# Nanobody mutations against Trichuris major sperm protein

Target, major sperm protein from Trichuris: MAAQDEVKTQPDKRFSFNAPYSKDQVYAIRLTDDGPKPVMWTIQSTAPDRIKFSAENGYLPPTESTNVTVTLNPFEFKDGLNDRFNIEWINVPDDGPKAFDMEYMQKCDVIKKKVITIHYNL

Starting nanobody (numbered sequentially, not by an antibody scheme): QVQLVESGGGSVQAGGSLRLSCAASGKTLDDYDMGWFRQAPGKEREGVAALNTFDGRTYYADSVKGRFTVSLDNAKNTVYLQMNSLKPEDTALYYCAAFNRTVVKKLLAENVDYWGQGTQVTVSA

Co-folded model of the target and the binder:
């Protein structure tokens, strides 16, 4: 297994939202398959009640990118939140599925991950 | 880079309990899945227990299930292994492990990104 991460994200390590938190905010995270094999991916957050994604999973051929829209719903902001995005993926072998397949992904012994911290600007 | 330091090892009679600690420095443990491995003399290093820090799910080797509990204290940046009902077969060097790049599902040593130096547990009959 190669040591480098096949999935690159923009932003890379930190995703920011901005005050005030009284209306929907809409942003995007860009996922890129920077490896030689297709990937199946999922994205989740620690705050699914207020953070929504336009797609929670997908399939990326090599070198391709996708933008996932991130919507933050209104909420009562409190200091000390420790929210994160968790992105998980597998490399799809040549004889594997040609589209996202949750059951296939869940059977894999090795699932890669990347955690992105969420910053709430004041 | 996270650095992991285990403590809490020692000698105990069969049926006893020990609590291992793994203190982390450099980074918070929230970003890592965490695990415990052990190695008895002449044997391969084996996975014991693990915690997925994103969703809180835990995994245990069959040989320790029901006796060992893994937990995390975010305030102290420390992962614990509570070992109850210890058996002589539990005698080993115990290692703390962190998984930065993979989801912990199968306790495979090759997926570990960071290792502690180990703490010895000895269980006498």
């Amino acid at each position: 297994m190669a040591a480098q991460d096949e999935v690159k994200t923009q932003p890379d390590k930190r995703f920011s939202f901005n005050a005030p938190y009284s209306k929907d905010q809409v942003y995007a995270i860009r996922l890129t398959d920077d490896g030689p094999k297709p990937v199946m991916w999922t994205i989740q957050s620690t705050a699914p009640d207020r953070i929504k994604f336009s797609a929670e999973n997908g399939y990326l051929p090599p070198t391709e990118s996708t933008n996932v829209t991130v919507t933050l719903n209104p909420f009562e902001f409190k200091d000390g939140l420790n929210d994160r995005f968790n992105i998980e993926w597998i490399n799809v072998p040549d004889d594997g599925p040609k589209a996202f397949d949750m059951e296939y992904m869940q059977k894999c012994d090795v699932i890669k991950k990347k955690v992105i911290t969420i910053h709430y600007n004041l | 880079q996270v650095q992991l330091v285990e403590s809490g090892g020692g000698s105990v009679q069969a049926g006893g309990s020990l609590r291992l600690s793994c203190a982390a420095s450099g980074k918070t443990l929230d970003d890592y899945d965490m695990g415990w491995f052990r190695q008895a003399p002449g044997k391969e290093r084996e996975g014991v227990a693990a915690l997925n820090t994103f969703d809180g799910r835990t995994y245990y080797a069959d040989s320790v299930k029901g006796r060992f509990t893994v937990s995390l204290d975010n305030a102290k940046n420390t992962v614990y292994l509570q070992m109850n009902s210890l058996k002589p077969e539990d005698t080993a060097l115990y290692y703390c492990a962190a998984f930065n790049r993979t989801v912990v599902k199968k306790l495979l040593a090759e997926n570990v990104d960071y290792w502690g130096q180990g703490t010895q547990v000895t269980v006498s009959a």

Every structure and every verdict on binding here comes from computation, not from experiment.

## 1. F54T

With F54T in CDR2, the modelled interaction gets weaker than in the starting design. The binder's Phe54 rests against target Gln44, Ser45, Thr46 and Asn86, whereas the threonine mutant cannot be placed reliably. A short, polar side chain probably cannot cover the surface that the ring does. The starting design remains the current lead.

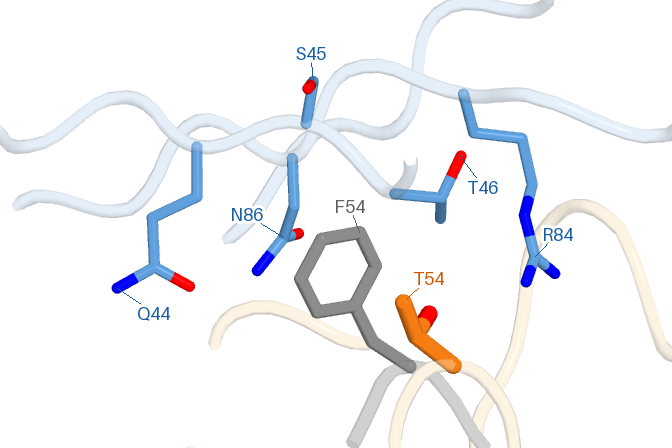
F54T laid onto the earlier pose, with the old side chain gray, the new one orange, and target Gln44, Ser45, Thr46, Arg84 and Asn86 blue. Each close-up shows one of several predicted models, with close polar atoms joined by dashes; the description keeps to bonds found in a majority of the models.

## 2. D30G, T102V, V103T

Combining D30G in CDR1 with T102V and V103T in CDR3 leaves the modelled interaction about unchanged. Gly30 gives up the aspartate's hydrogen bond to target Asn82 and its salt bridge and backbone hydrogen bond with Arg84. Binder position 102 only grazes the target with either side chain. Thr103 keeps the backbone pairing with target Ile111 and adds a hydrogen bond to Glu88, but loses contact with Lys113. Gains and losses may cancel, and none of the mutations is kept.

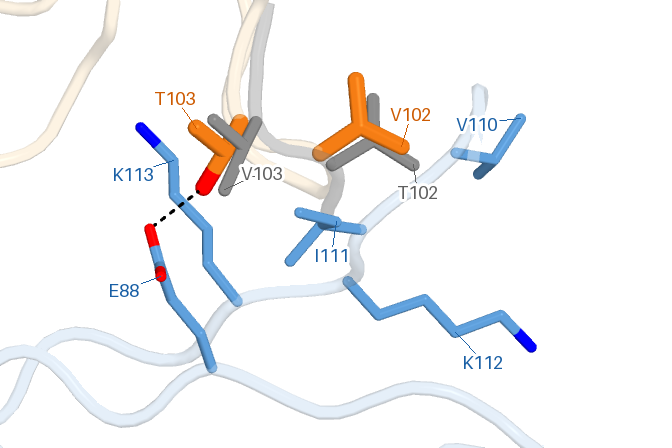
V103T and T102V beside target Glu88, Val110, Ile111, Lys112 and Lys113.

## 3. F54H, F99Y, T102H

The mutant carrying F54H, F99Y and T102H underperforms badly in silico and is dropped. In the current lead, CDR3 residues Phe99 and Thr102 only skim the target, while Phe54 is well seated. The mutant has no dependable pose. The smaller, more polar ring at 54 is a plausible cause, though the three mutations cannot be separated.

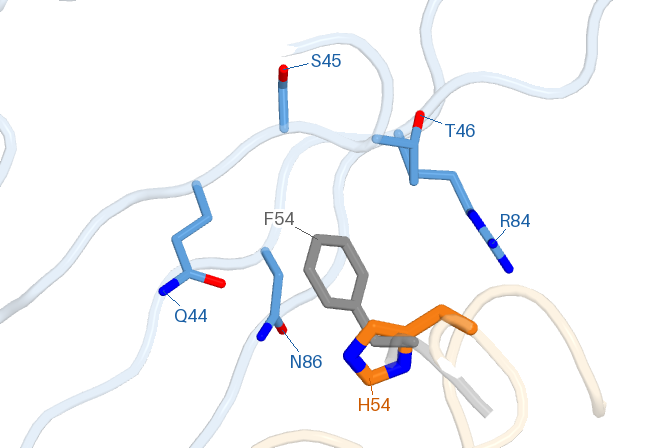
F54H laid onto the earlier pose, near target Gln44, Ser45, Thr46, Arg84 and Asn86.

## 4. L108E

L108E, in CDR3, weakens the modelled interaction, so the leucine stays. The binder's Leu108 has no lasting contact with the target, and the mutant's placement is uncertain. The contacts do not explain this result, although a new charge could disturb how the loop folds.

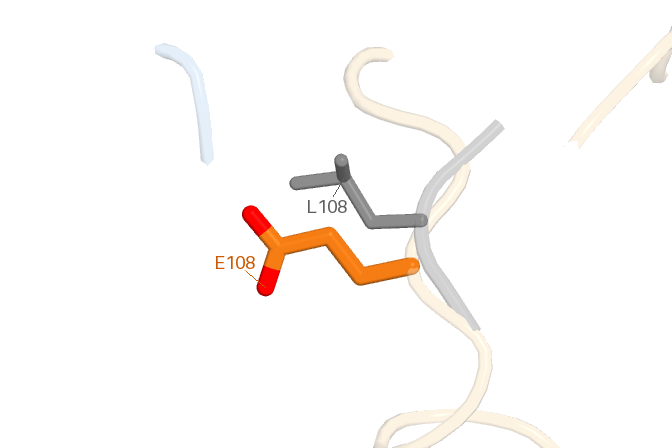
L108E, with no target residue close enough to be drawn.

## 5. F54I

F54I falls far behind the current lead in silico and is discarded. Without the ring that lies over target Gln44 to Thr46 and Asn86, no clear binding mode emerges. Isoleucine is hydrophobic but branches close to the backbone, which suggests that this patch needs a particular shape as well as a nonpolar side chain.

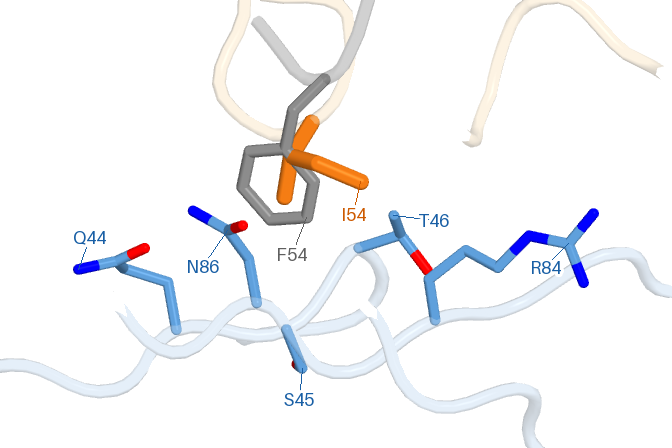
F54I with target Gln44, Ser45, Thr46, Arg84 and Asn86.

## 6. F54L

The modelled interaction gets much weaker with F54L, and the current lead stands. Leucine is a common substitute for phenylalanine, yet this mutant also fails to settle convincingly on the target. The broad, flat face of the binder's Phe54 seems to fit the patch around target Ser45 in a way that branched aliphatic groups cannot.

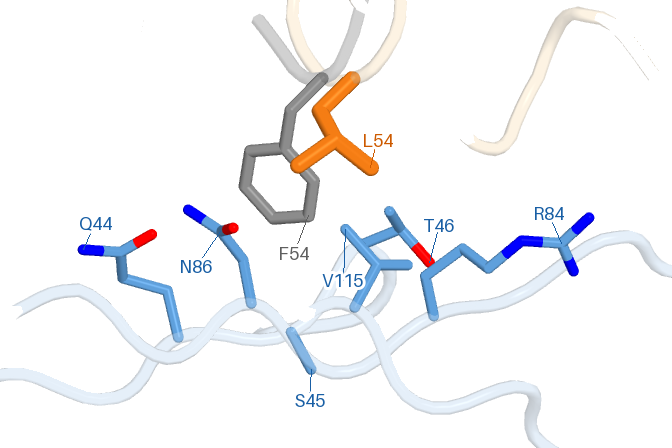
F54L with target Gln44, Ser45, Thr46, Arg84, Asn86 and Val115.

## 7. N52K, D55S, R101V

N52K and D55S in CDR2, together with R101V in CDR3, underperform in silico and are set aside. Neither Asn52 nor Asp55 of the binder holds a steady target contact, while Arg101 pairs its backbone with that of target Lys113. The mutant's pose is too uncertain to read. Both CDR2 mutations make that loop more positive, which might be unwelcome near target Arg84 and Lys113, but no single mutation can be blamed.

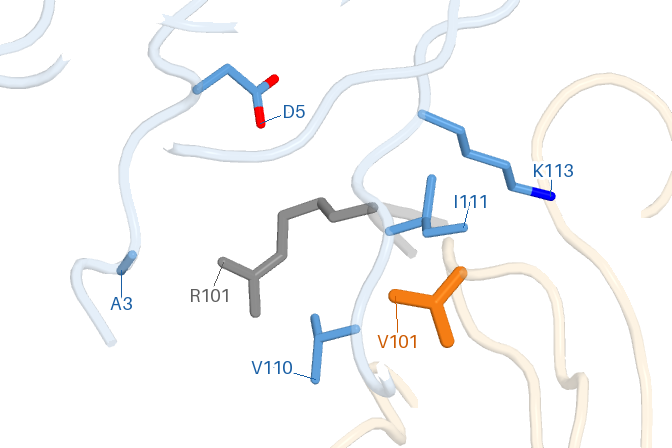
R101V laid onto the earlier pose, with target Ala3, Asp5, Val110, Ile111 and Lys113.

## 8. R101D

Reversing a charge with R101D makes the modelled interaction weaker, and the mutation is not kept. The binder's Arg101 bonds to target Lys113 through its backbone, as aspartate could in principle, but the mutant yields no trustworthy pose. The contacts leave the cause open. Repulsion from nearby target Asp5 is one possibility.

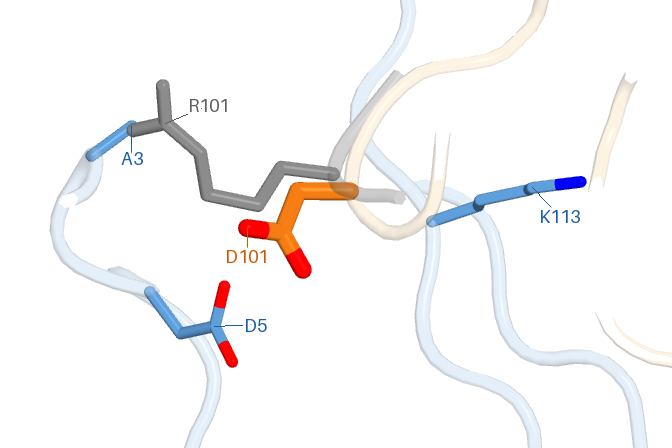
R101D with target Ala3, Asp5 and Lys113.

## 9. F99Y, R101V

The CDR3 pair F99Y and R101V outperforms the starting design in silico and becomes the current lead. The pose shifts. Binder position 101 trades its backbone bond to target Lys113 for packing against Val110, a natural partner for valine, and position 99 loses its faint contact with Lys113.

Elsewhere, the binder's Asp33 settles against target Lys113, Asn52 hydrogen bonds to the same lysine, and the Thr53 backbone bonds to target Arg84. In exchange, binder Asp30 loses its hydrogen bond to Asn82 and salt bridge with Arg84, and binder Val103 leaves Glu88. The gain may come from the new seating as a whole, since neither mutation is tested alone here.

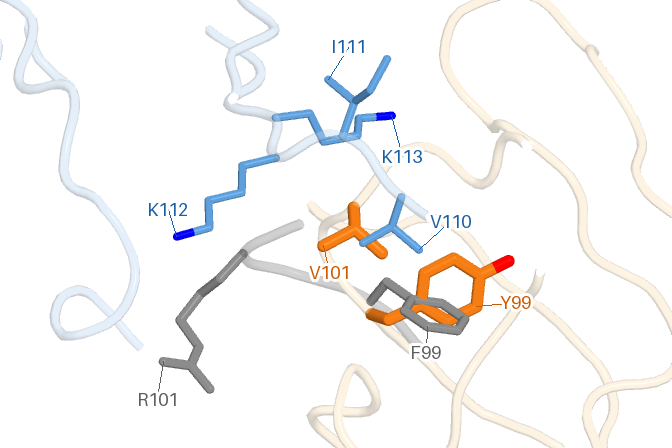
R101V and F99Y, with the old binder laid onto the new pose beside target Val110, Ile111, Lys112 and Lys113.

## 10. D30S, D31T, N100Q

Adding D30S and D31T in CDR1 and N100Q in CDR3 strengthens the modelled interaction, and all three are carried forward. Where Asp31 has no stable contact, Thr31 leans on target Val115, plausibly because its methyl group suits a nonpolar neighbour better than a carboxylate does. Binder position 30 touches the target only lightly before and after.

Gln100 keeps the backbone pairing with target Lys113 but lacks the asparagine's additional hydrogen bond and packing there. Target Glu88 also loses a salt bridge with binder Arg57 and packing from Thr102. The Val115 contact is the clearest gain, but the credit belongs to the group.

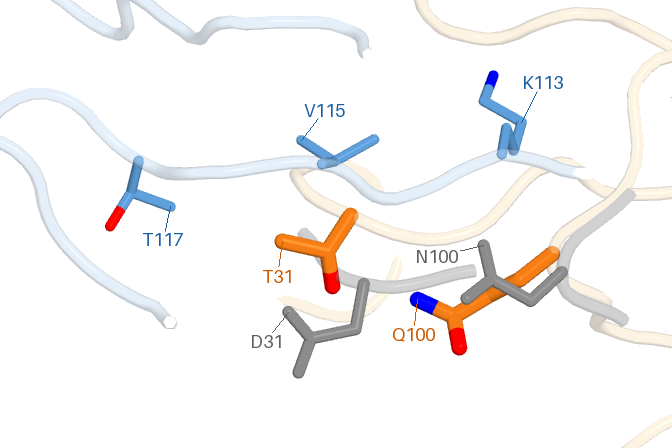
N100Q and D31T with target Lys113, Val115 and Thr117.

## 11. L29S, T31I, N52S

L29S, T31I and N52S together make the modelled interaction much weaker, so the current lead holds. Before the change, binder Thr31 sits against target Val115, while Leu29 and Asn52 brush target Arg84 and Lys113, respectively. Afterwards the nanobody has no well-defined placement. Isoleucine might crowd Val115, or losing Leu29 might loosen CDR1, but this mutant cannot distinguish such causes.

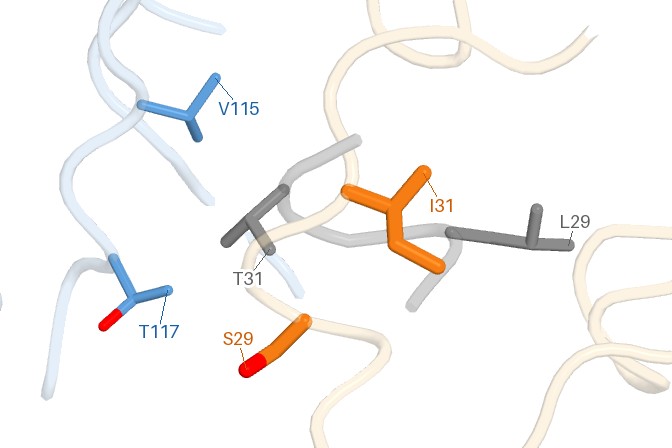
T31I and L29S laid onto the earlier pose, near target Val115 and Thr117.

## 12. D33T, V104I, K105R

This mutant, with D33T in CDR1 and V104I and K105R in CDR3, underperforms in silico and is not adopted. Thr33 loses the aspartate's salt bridge and close packing with target Lys113. Ile104 reproduces the valine's contacts, and Arg105 keeps its bonds to target Lys107 and Asp109 while losing contact with Cys108. Binder Arg57 regains its salt bridge with target Glu88. Removing the charge partner of Lys113 looks the likeliest cost, though it is not isolated.

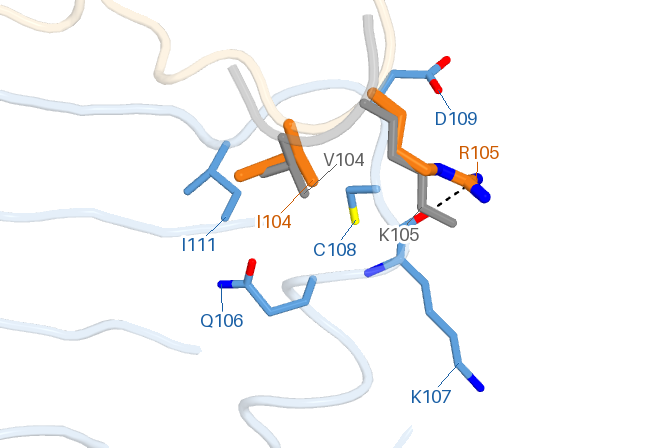
V104I and K105R with target Gln106, Lys107, Cys108, Asp109 and Ile111.

## 13. T31S, V103F

With T31S and V103F, the modelled interaction gets far weaker, and neither is kept. Ser31, lacking threonine's methyl group, scarcely reaches target Val115. Phe103 presses against target Val110, which the valine only skims. Binder Leu108 also meets Val110, and Val104 trades packing against target Gln106 for Asp109. The added contacts may reflect a loop displaced by the bulky ring, and the loosened Val115 contact could contribute too.

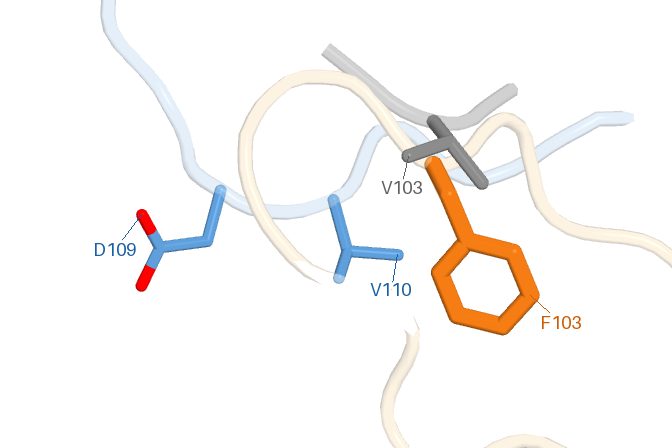
V103F with target Asp109 and Val110.

## 14. V101Y, T102K, K105D

Three CDR3 mutations, V101Y, T102K and K105D, underperform by a wide margin in silico and are rejected. In the current lead, Val101 nestles against target Val110 and Ile111, Thr102 hydrogen bonds to Glu88 and the Ile111 backbone, and Lys105 engages target Lys107 to Asp109. The mutant has no reliable pose. Tyrosine may be too large, lysine may not fit the threonine's niche, and aspartate brings a negative charge near target Asp109.

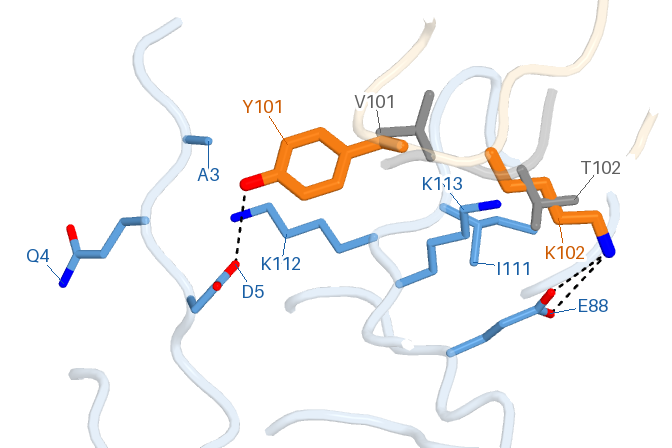
V101Y and T102K with target Ala3 to Asp5, Glu88, and Ile111 to Lys113.

## 15. F54N

F54N sharply weakens the modelled interaction, so the phenylalanine stays. In the current lead its ring spans target Gln44, Ser45, Thr46, Arg84 and Asn86. Asn54 replaces all of that with a hydrogen bond to Arg84. Although these target residues are polar, covering them with a broad ring appears to matter more than offering a polar partner.

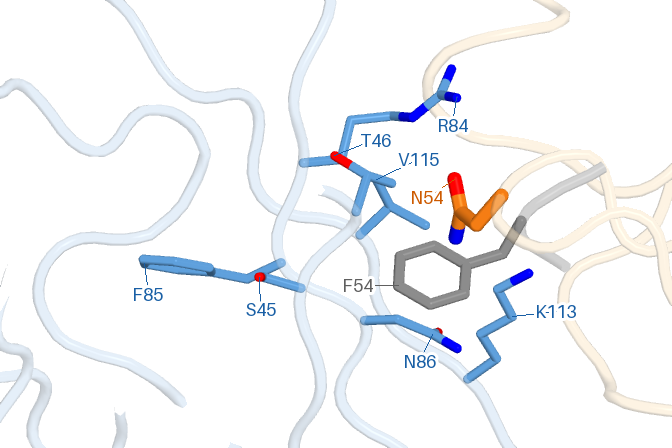
F54N with target Ser45, Thr46, Arg84 to Asn86, Lys113 and Val115.

## 16. Y99F

Y99F, which restores the starting residue in CDR3, outperforms the current lead in silico and is kept. Neither ring makes steady contact with the target, but binder Arg57 recovers its salt bridge with target Glu88. The effect is presumably indirect, perhaps through loop packing. The result also suggests that the gain in mutant 9 owes more to R101V than to F99Y.

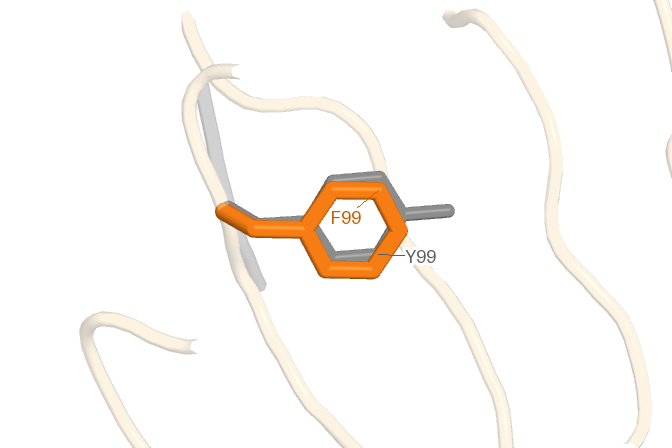
Y99F, with no target residue near enough to be drawn.

## What the target wants from a binder

Mutant 16 is the best design overall and far outperforms the start in silico. It carries D30S, D31T, N100Q and R101V.

Final nanobody: QVQLVESGGGSVQAGGSLRLSCAASGKTLSTYDMGWFRQAPGKEREGVAALNTFDGRTYYADSVKGRFTVSLDNAKNTVYLQMNSLKPEDTALYYCAAFQVTVVKKLLAENVDYWGQGTQVTVSA

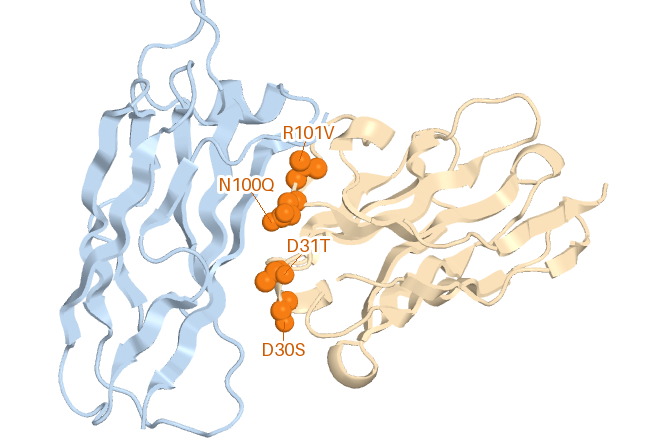
The whole final complex, with the target pale blue, the binder pale orange, and side chains that differ from the start as orange spheres.

The predictions most clearly favor phenylalanine at binder position 54, lying across target Gln44 to Thr46, Arg84 and Asn86. Threonine, isoleucine, leucine and asparagine each underperform there, as does a combination containing histidine.

They also favor a CDR3 that follows the target backbone, with Gln100 paired to target Lys113, Thr102 to Ile111, and Val104 and Lys105 to Asp109. Compact side chains appear to suit this stretch: Val101 against target Val110, Thr102 hydrogen bonded to Glu88, and Val104 against Gln106 and Ile111.

Around this core, the favored design sets Thr31 against target Val115, pairs Asp33 and Asn52 with target Lys113, and offers Arg57 to target Glu88. The backbones of binder Ser30 and Thr53 hold target Arg84. These assignments, like those in CDR3, rest on modelled contacts and grouped mutations, so they are less certain than the preference at 54.

The predictions disfavor aspartate at binder position 101 and glutamate at 108. More tentatively, they argue against bulky rings at 101 or 103, an acid at 105, and replacing Thr31 or Asp33. Positions without steady target contact deserve care as well, since phenylalanine is favored over tyrosine at 99.